The target was a bacterial MerR family transcriptional regulator.

Target sequence: MKTIDLQAFLLDSRIERVVLERWIARRWVLSIDDDGQPVLTDADAARACFIRDLTRDFGVNDEGIDLVLHLVDQLHGLRRMLADVRVQLDTVSPGQRDSTG

Starting nanobody, numbered sequentially along the chain: QVQLQESGGGLVQSGGSLRLSCAASRNISDFLLMGWYRQAPGNQRELVASILSGGSTKYVDSVKGRFTISRDIAENTVYLQMNSLNPEDTAVYYCKGTDFGDGGLVPYWGKGTQVTVSS

Structure prediction before any mutation:
């Protein structure tokens, strides 16, 4: 997980600084404050671009973004939980699977 | 590891058609957002068309009515049908998909496929 160059990111993404700060204040994008400047990771930047795409390209309003981000985060959590369960099942049943040598 | 692979580019005469394909290494219905971008020499990469996981689509104005983005979930492939091509459509076309990676959301990009439209 790496922090990004904020000025370059804003220029490349075409996201205005005040808009990004509003998203951070709404907890849509997470960041760490460093001397009055936000510090974003690669993943935080990707999330900001996703929000931009939804608003710019599909006209999703603020209330819709709030709901979508909540649902997307729930989906991610469920997919991780399912992956963990699959790993546990693969490691627990040596007698019923010919997987142990 | 998510991989996207474009194909279907080539040389075509003005007024012609091409269909681009983007094969994905994971179920394409799992992507939150997929799309096609293009980059002509000396220009920034620009959006052409995108499709949400639920099926809604968006097109840039210059391609509306000529290009169609679609999916074949059974083949794990996203398509861009390009009709009525003109020389200004000449570019490298890239497939993009947004989904979760290990540390959060990730934009996945293909390597690109060249489309050249001659007069």
């Amino acid at each position: 997980m790496k922090t990004i160059d904020l000025q370059a990111f804003l220029l490349d993404s075409r996201i205005e600084r005040v808009v990004l700060e509003r998203w951070i204040a709404r907890r849509w994008v997470l960041s760490i404050d460093d001397d009055g400047q936000p510090v974003l990771t690669d993943a935080d930047a990707a999330r900001a671009c996703f929000i931009r795409d939804l608003t710019r390209d599909f006209g999703v309003n603020d209330e819709g973004i709030d709901l979508v981000l909540h649902l997307v985060d729930q989906l991610h959590g469920l997919r991780r939980m399912l992956a963990d369960v699959r790993v546990q099942l693969d490691t627990v049943s040596p007698g019923q699977r010919d997987s142990t040598g | 590891q998510v991989q996207l692979q474009e194909s279907g580019g080539g040389l075509v005469q003005s007024g012609g058609s091409l269909r681009l394909s983007c094969a994905a290494s994971r179920n394409i219905s799992d992507f939150l957002l997929m799309g096609w971008y293009r980059q002509a020499p000396g220009n920034q990469r620009e959006l052409v068309a995108s499709i949400l996981s639920g099926g809604s689509t968006k097109y840039v104005d210059s391609v509306k009515g000529r290009f169609t983005i679609s999916r074949d979930i059974a083949e794990n492939t996203v398509y861009l049908q390009m009709n009525s091509l003109n020389p200004e459509d000449t570019a490298v076309y890239y497939c993009k998909g947004t989904d979760f990676g290990d540390g959060g959301l990730v934009p996945y990009w293909g390597k690109g496929t060249q489309v050249t439209v001659s007069s």

All structures and binding outcomes described here were computed, and none was measured.

Trial 1 introduced K58L/F100H into the starting binder. K58 in CDR2 had rested against target D57 and F58, and F100 in CDR3 against target V72 and H76. Modelled with the target, the variant was seemingly a much weaker binder and was discarded. No reliable pose emerged, so neither new residue could be assigned contacts or individual blame.

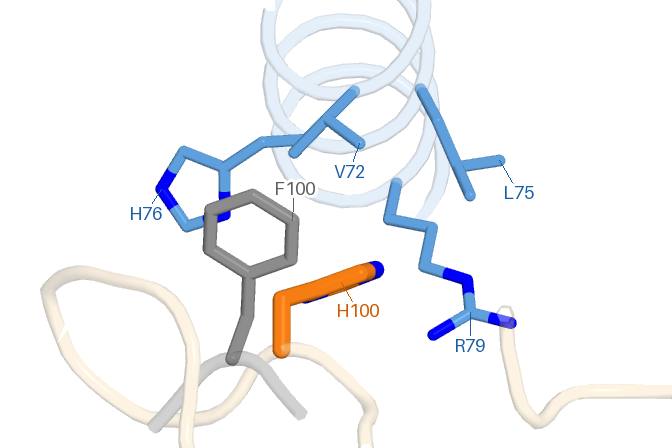
Binder F100H near target V72, L75, H76 and R79, with the old side chain in gray, the new one in orange and target residues in blue. In every panel, a dashed line is a polar contact in that particular model; the text goes by what most predictions agree on, which may be fewer bonds.

Trial 2 made K58Y alone, again replacing the lysine beside target D57 and F58. According to the prediction, K58Y made the binder better at holding the target, and the variant became the parent for subsequent mutations. The tyrosine touched the same residues. Its flat ring probably offered the target's phenylalanine a better packing surface than a flexible lysine had.

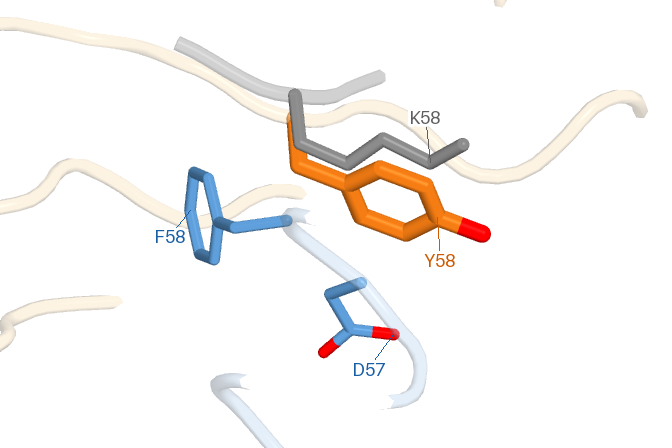
Binder K58Y with target D57 and F58.

Trial 3 tested L52F, at a CDR2 leucine that lay against target F58. This mutation sharply lowered predicted binding and was not kept. The new ring still met target F58, but the binder shifted: its L32 left target F50 and its L33 left target D53, while its Y37 and L47 reached target D57 and its Q44 reached target R14. The larger side chain apparently did not fit the original arrangement.

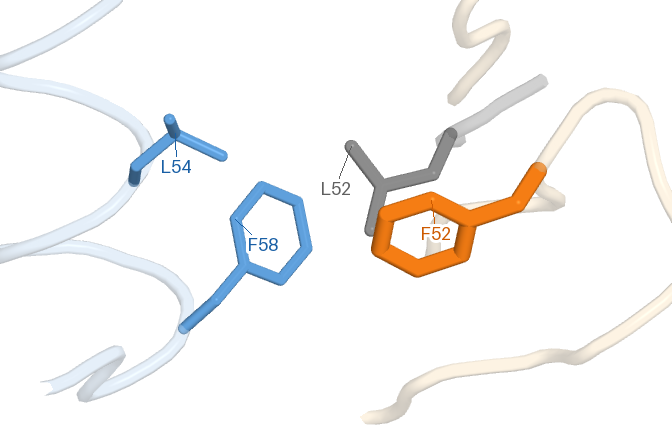
Binder L52F with target L54 and F58.

Trial 4 combined L33Q/D99G. L33 in CDR1 had contacted target F50, D53 and F58, and D99 in CDR3 had formed a salt bridge with target R79. Predicted binding was better than that of the parent, and both mutations were carried forward. Q33 packed against target D53 and hydrogen-bonded to it, whereas G99 made no lasting contact. Binder L52 also gained target L54 and binder S56 gained target F58, while binder L105 lost target A46. An amide plausibly suited the aspartate better than a leucine, although neither mutation was tested alone.

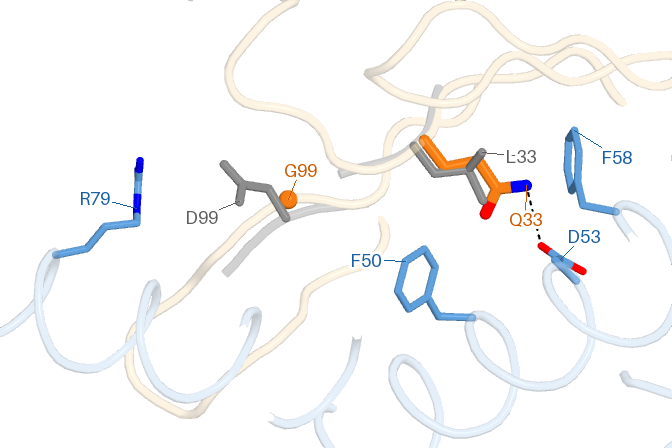
Binder L33Q/D99G with target F50, D53, F58 and R79.

Trial 5 made P107T in CDR3, where the proline had leaned on target A46. With P107T applied, binding was predicted to be enhanced, and this variant became the parent. The threonine only grazed target A46, but binder L105 now reached target V72. Removing the proline's backbone constraint may have let the loop settle more favorably.

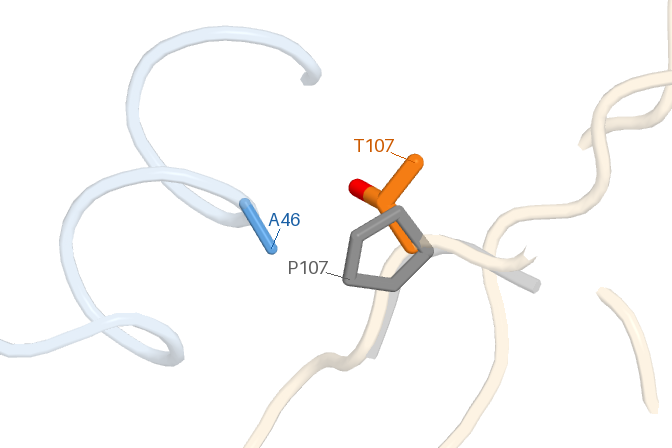
Binder P107T with target A46.

Trial 6 paired F100I/G101R in CDR3. F100 had lain across target V72, L75, H76 and R79, and G101 had only brushed target H76. The modelled variant probably bound far less strongly, and it was dropped. I100 retained only target L75 and H76, and a backbone hydrogen bond linked R101 to target H76. Poorer coverage of the helix was a plausible cause, but so was the exchange of a flexible glycine for a bulky cation.

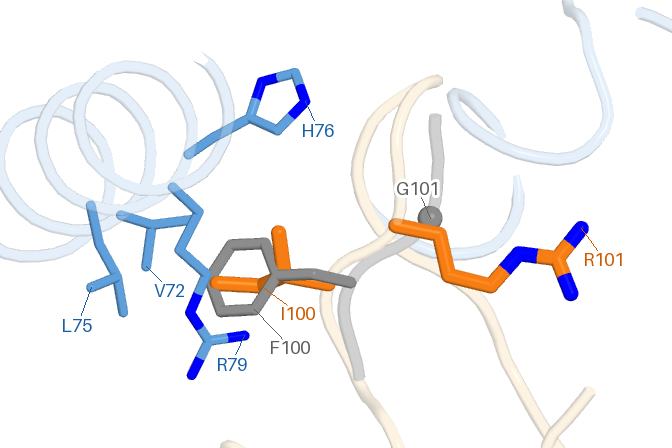
Binder F100I/G101R with target V72, L75, H76 and R79.

Trial 7 introduced Y58R/G104D. Y58 had packed against target D57 and F58, while G104 in CDR3 had made marginal contact with target A43 and H76. In the modelled complex, the variant appeared to be a much weaker binder, so the parent was retained. R58 kept the tyrosine's partners and added a hydrogen bond to the backbone of target D57, and D104 remained peripheral. New contacts also appeared at binder S50, T98 and G103. These gains did not explain the decline, which may have reflected loss of the ring, the glycine or both.

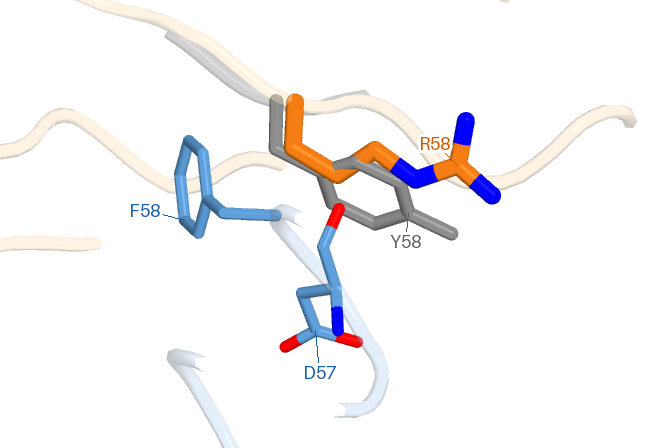
Binder Y58R with target D57 and F58.

Trial 8 made F100Y, adding a hydroxyl to the ring that covered target V72, L75, H76 and R79. The prediction indicated that F100Y left the binder worse at holding the target, and it was rejected. Y100 hydrogen-bonded to target D73 and kept V72 and H76, but lost L75 and R79. Binder L105 also separated from target F50 and V72. Satisfying the hydroxyl seemed to cost more in packing than the hydrogen bond returned.

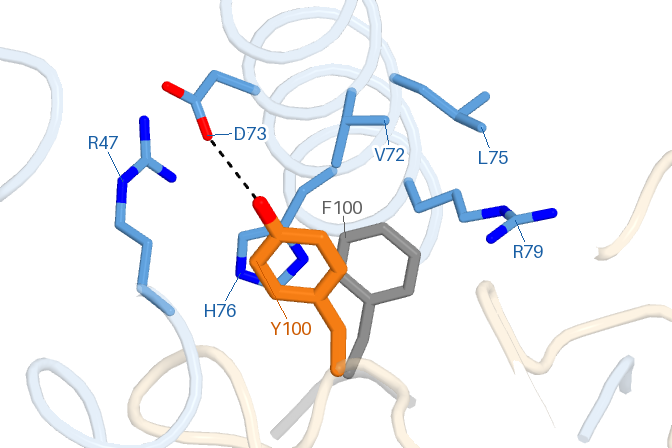
Binder F100Y with target R47, V72, D73, L75, H76 and R79.

Trial 9 combined L52V/T57F in CDR2. L52 had contacted target L54 and F58, whereas T57 had scarcely reached target F58. Making these mutations reduced predicted binding greatly, and neither was kept. V52 still touched target F58 but no longer L54, and the ring introduced at binder position 57 stayed at the margin. Valine was probably too short for the site, although the second mutation could also have contributed.

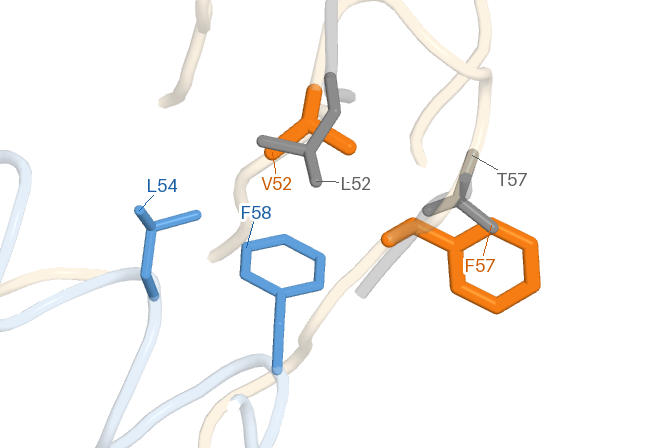
Binder L52V/T57F with target L54 and F58.

Trial 10 tested Q33S/G104W. Q33 had hydrogen-bonded to target D53, and G104 had sat loosely beside target A43 and H76. Predicted binding was far worse than that of the parent, which remained in place. S33 made no persistent contact. W104 packed against target R47, F50, L69, V72 and H76 and hydrogen-bonded to D73, while binder L105 lost target R47 and binder S56 lost target F58. The extensive tryptophan contacts may have disturbed existing packing, or simply failed to offset the loss of the glutamine.

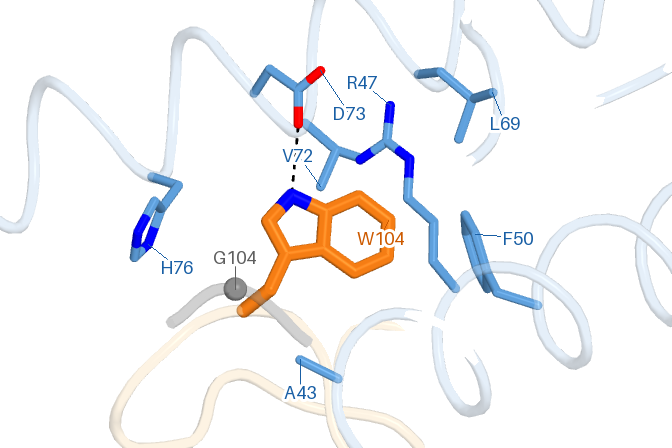
Binder G104W with target A43, R47, F50, L69, V72, D73 and H76.

Trial 11 introduced Y58K/G104S, restoring lysine where the tyrosine met target D57 and F58 and replacing the glycine near target A43 and H76. With both applied, computed binding was reduced, and the variant was set aside. K58 kept the tyrosine's partners, and S104 only skimmed target H76. Reversal of the gain from trial 2 could have accounted for the decline, leaving the serine's effect uncertain.

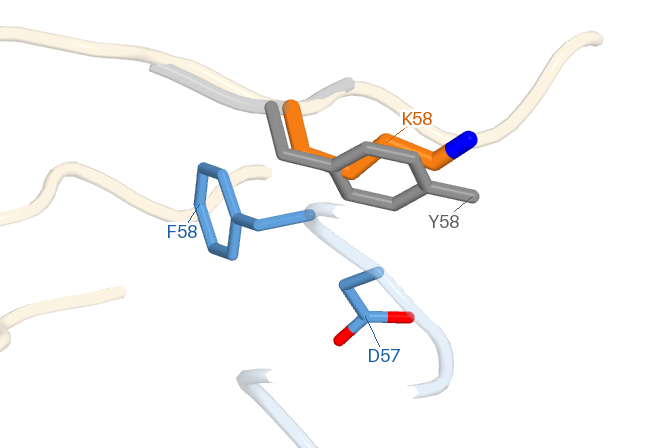
Binder Y58K with target D57 and F58.

Trial 12 made F100R/G104P, changing the ring on target V72, L75, H76 and R79 and the glycine bordering target A43 and H76. The variant was predicted to bind much less strongly and was discarded. Its pose was too uncertain for contacts to be read. Arginine would have brought positive charge to a largely nonpolar patch beside target R79, and proline would have restricted the loop, so either could have been responsible.

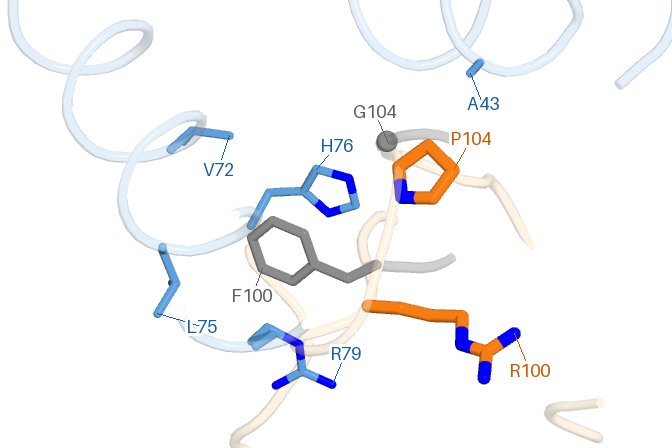
Binder F100R/G104P, laid onto the parent's pose, with target A43, V72, L75, H76 and R79.

Trial 13 tested T57L, at the CDR2 threonine on the fringe of target F58. Modelled in complex, the variant was seemingly no different as a binder, and the parent was kept. The leucine made equally little contact, suggesting that this position contributed little to the interface. That result pointed toward L52V as the cause in trial 9, though tolerance of leucine did not establish tolerance of phenylalanine.

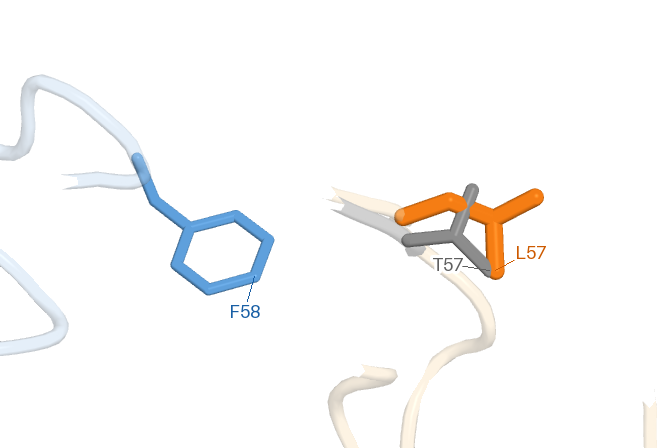
Binder T57L with target F58.

Trial 14 made Y58F, removing the hydroxyl from the binder ring that lay against target D57 and F58. According to the prediction, the binder was no better or worse at holding the target, and the tyrosine was retained. The phenylalanine preserved the same contacts. The benefit of tyrosine therefore appeared to come from its ring, with the hydroxyl dispensable.

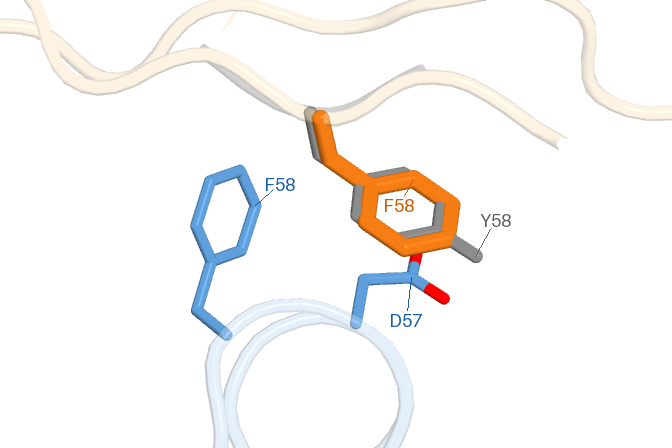
Binder Y58F with target D57 and F58.

Trial 15 introduced D30N in CDR1, where the aspartate had formed a salt bridge with target R79. This mutation left predicted binding about where it was and was not adopted. N30 made only a glancing contact with the arginine. The salt bridge was apparently worth little, as is common for ion pairs that compete with water.

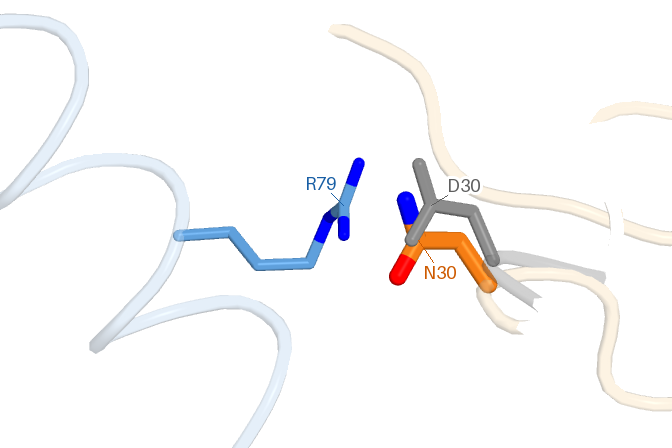
Binder D30N with target R79.

Trial 16 paired S56D/Y58I in CDR2. Both original residues had touched target F58, and Y58 had also touched target D57. Predicted binding fell below that of the parent, and the pair was rejected. D56 and I58 maintained those contacts, and binder S50 also reached target F58. Isoleucine may have been a poor substitute for a flat ring, or the added charge may have been unfavorable beside the target's phenylalanine.

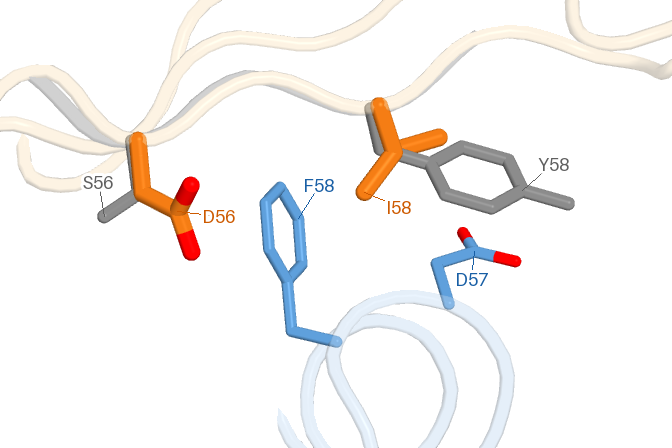
Binder S56D/Y58I with target D57 and F58.

Trial 17 tested L32W, at a CDR1 leucine seated against target F50 and V72. With L32W applied, binding was predicted to be greatly reduced, and the parent was unchanged. No dependable placement of the binder was obtained. The indole was presumably too large for the space that leucine had filled.

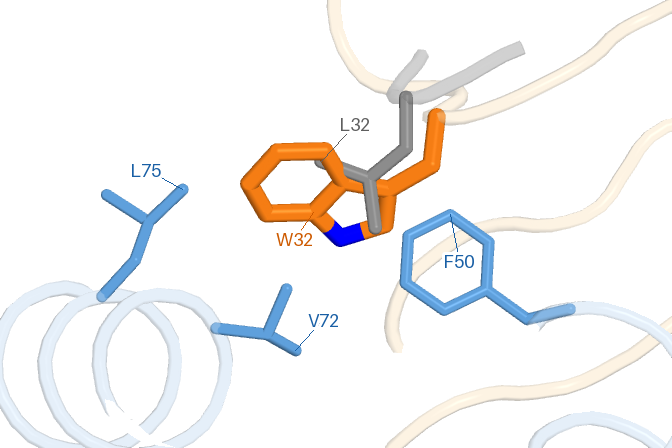
Binder L32W with target F50, V72 and L75.

Trial 18 made Y58E, replacing the tyrosine on target D57 and F58. The modelled variant probably bound less strongly and was not kept. E58 touched the same residues, while binder S50 gained target F58 and binder R45 gained a backbone hydrogen bond with target R14. Glutamate lacked a ring and placed negative charge near target D57, both plausible disadvantages.

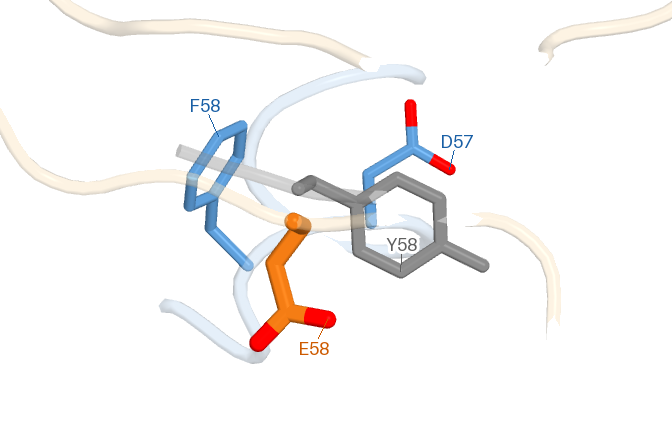
Binder Y58E with target D57 and F58.

The best design overall was the trial 5 variant, carrying L33Q/K58Y/D99G/P107T. It was predicted to bind far better than the starting nanobody, and its interface was modelled with confidence.

Final sequence: QVQLQESGGGLVQSGGSLRLSCAASRNISDFLQMGWYRQAPGNQRELVASILSGGSTYYVDSVKGRFTISRDIAENTVYLQMNSLNPEDTAVYYCKGTGFGDGGLVTYWGKGTQVTVSS

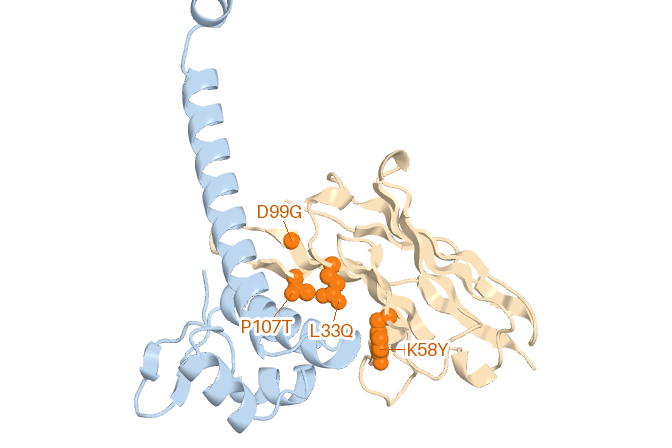
The final complex, with the target in pale blue, the binder in pale orange and the side chains changed from the start as orange spheres.

Overall, the predictions favored closely fitted packing on two regions of the target's helices. Around target L54, D57 and F58, they favored an aromatic ring, tyrosine or phenylalanine, at binder position 58 and leucine at position 52. Across target F50, V72, L75, H76 and R79, they favored leucine at binder position 32 and phenylalanine at position 100. At target D53, the preferred design offered a hydrogen-bonding glutamine at binder position 33, although its effect was never isolated. That design also had glycine at position 99 and threonine in place of proline at 107, both with little direct contact.

Other binder contacts were never tested by mutation: L105 on target R47, F50 and V72, the K96 salt bridge to target D53, and hydrogen bonds from framework Q44 to target L11, D12 and R14. Binder positions 30 and 57 each tolerated a substitution without gain.

The predictions argued against enlarging binder L32 or L52, adding a hydroxyl to F100, or giving up the ring at position 58. Replacing binder G104 also looked risky, though it was only ever changed alongside another residue. Additional hydrogen bonds or contacts did not improve predicted binding when they came at the expense of the existing fit.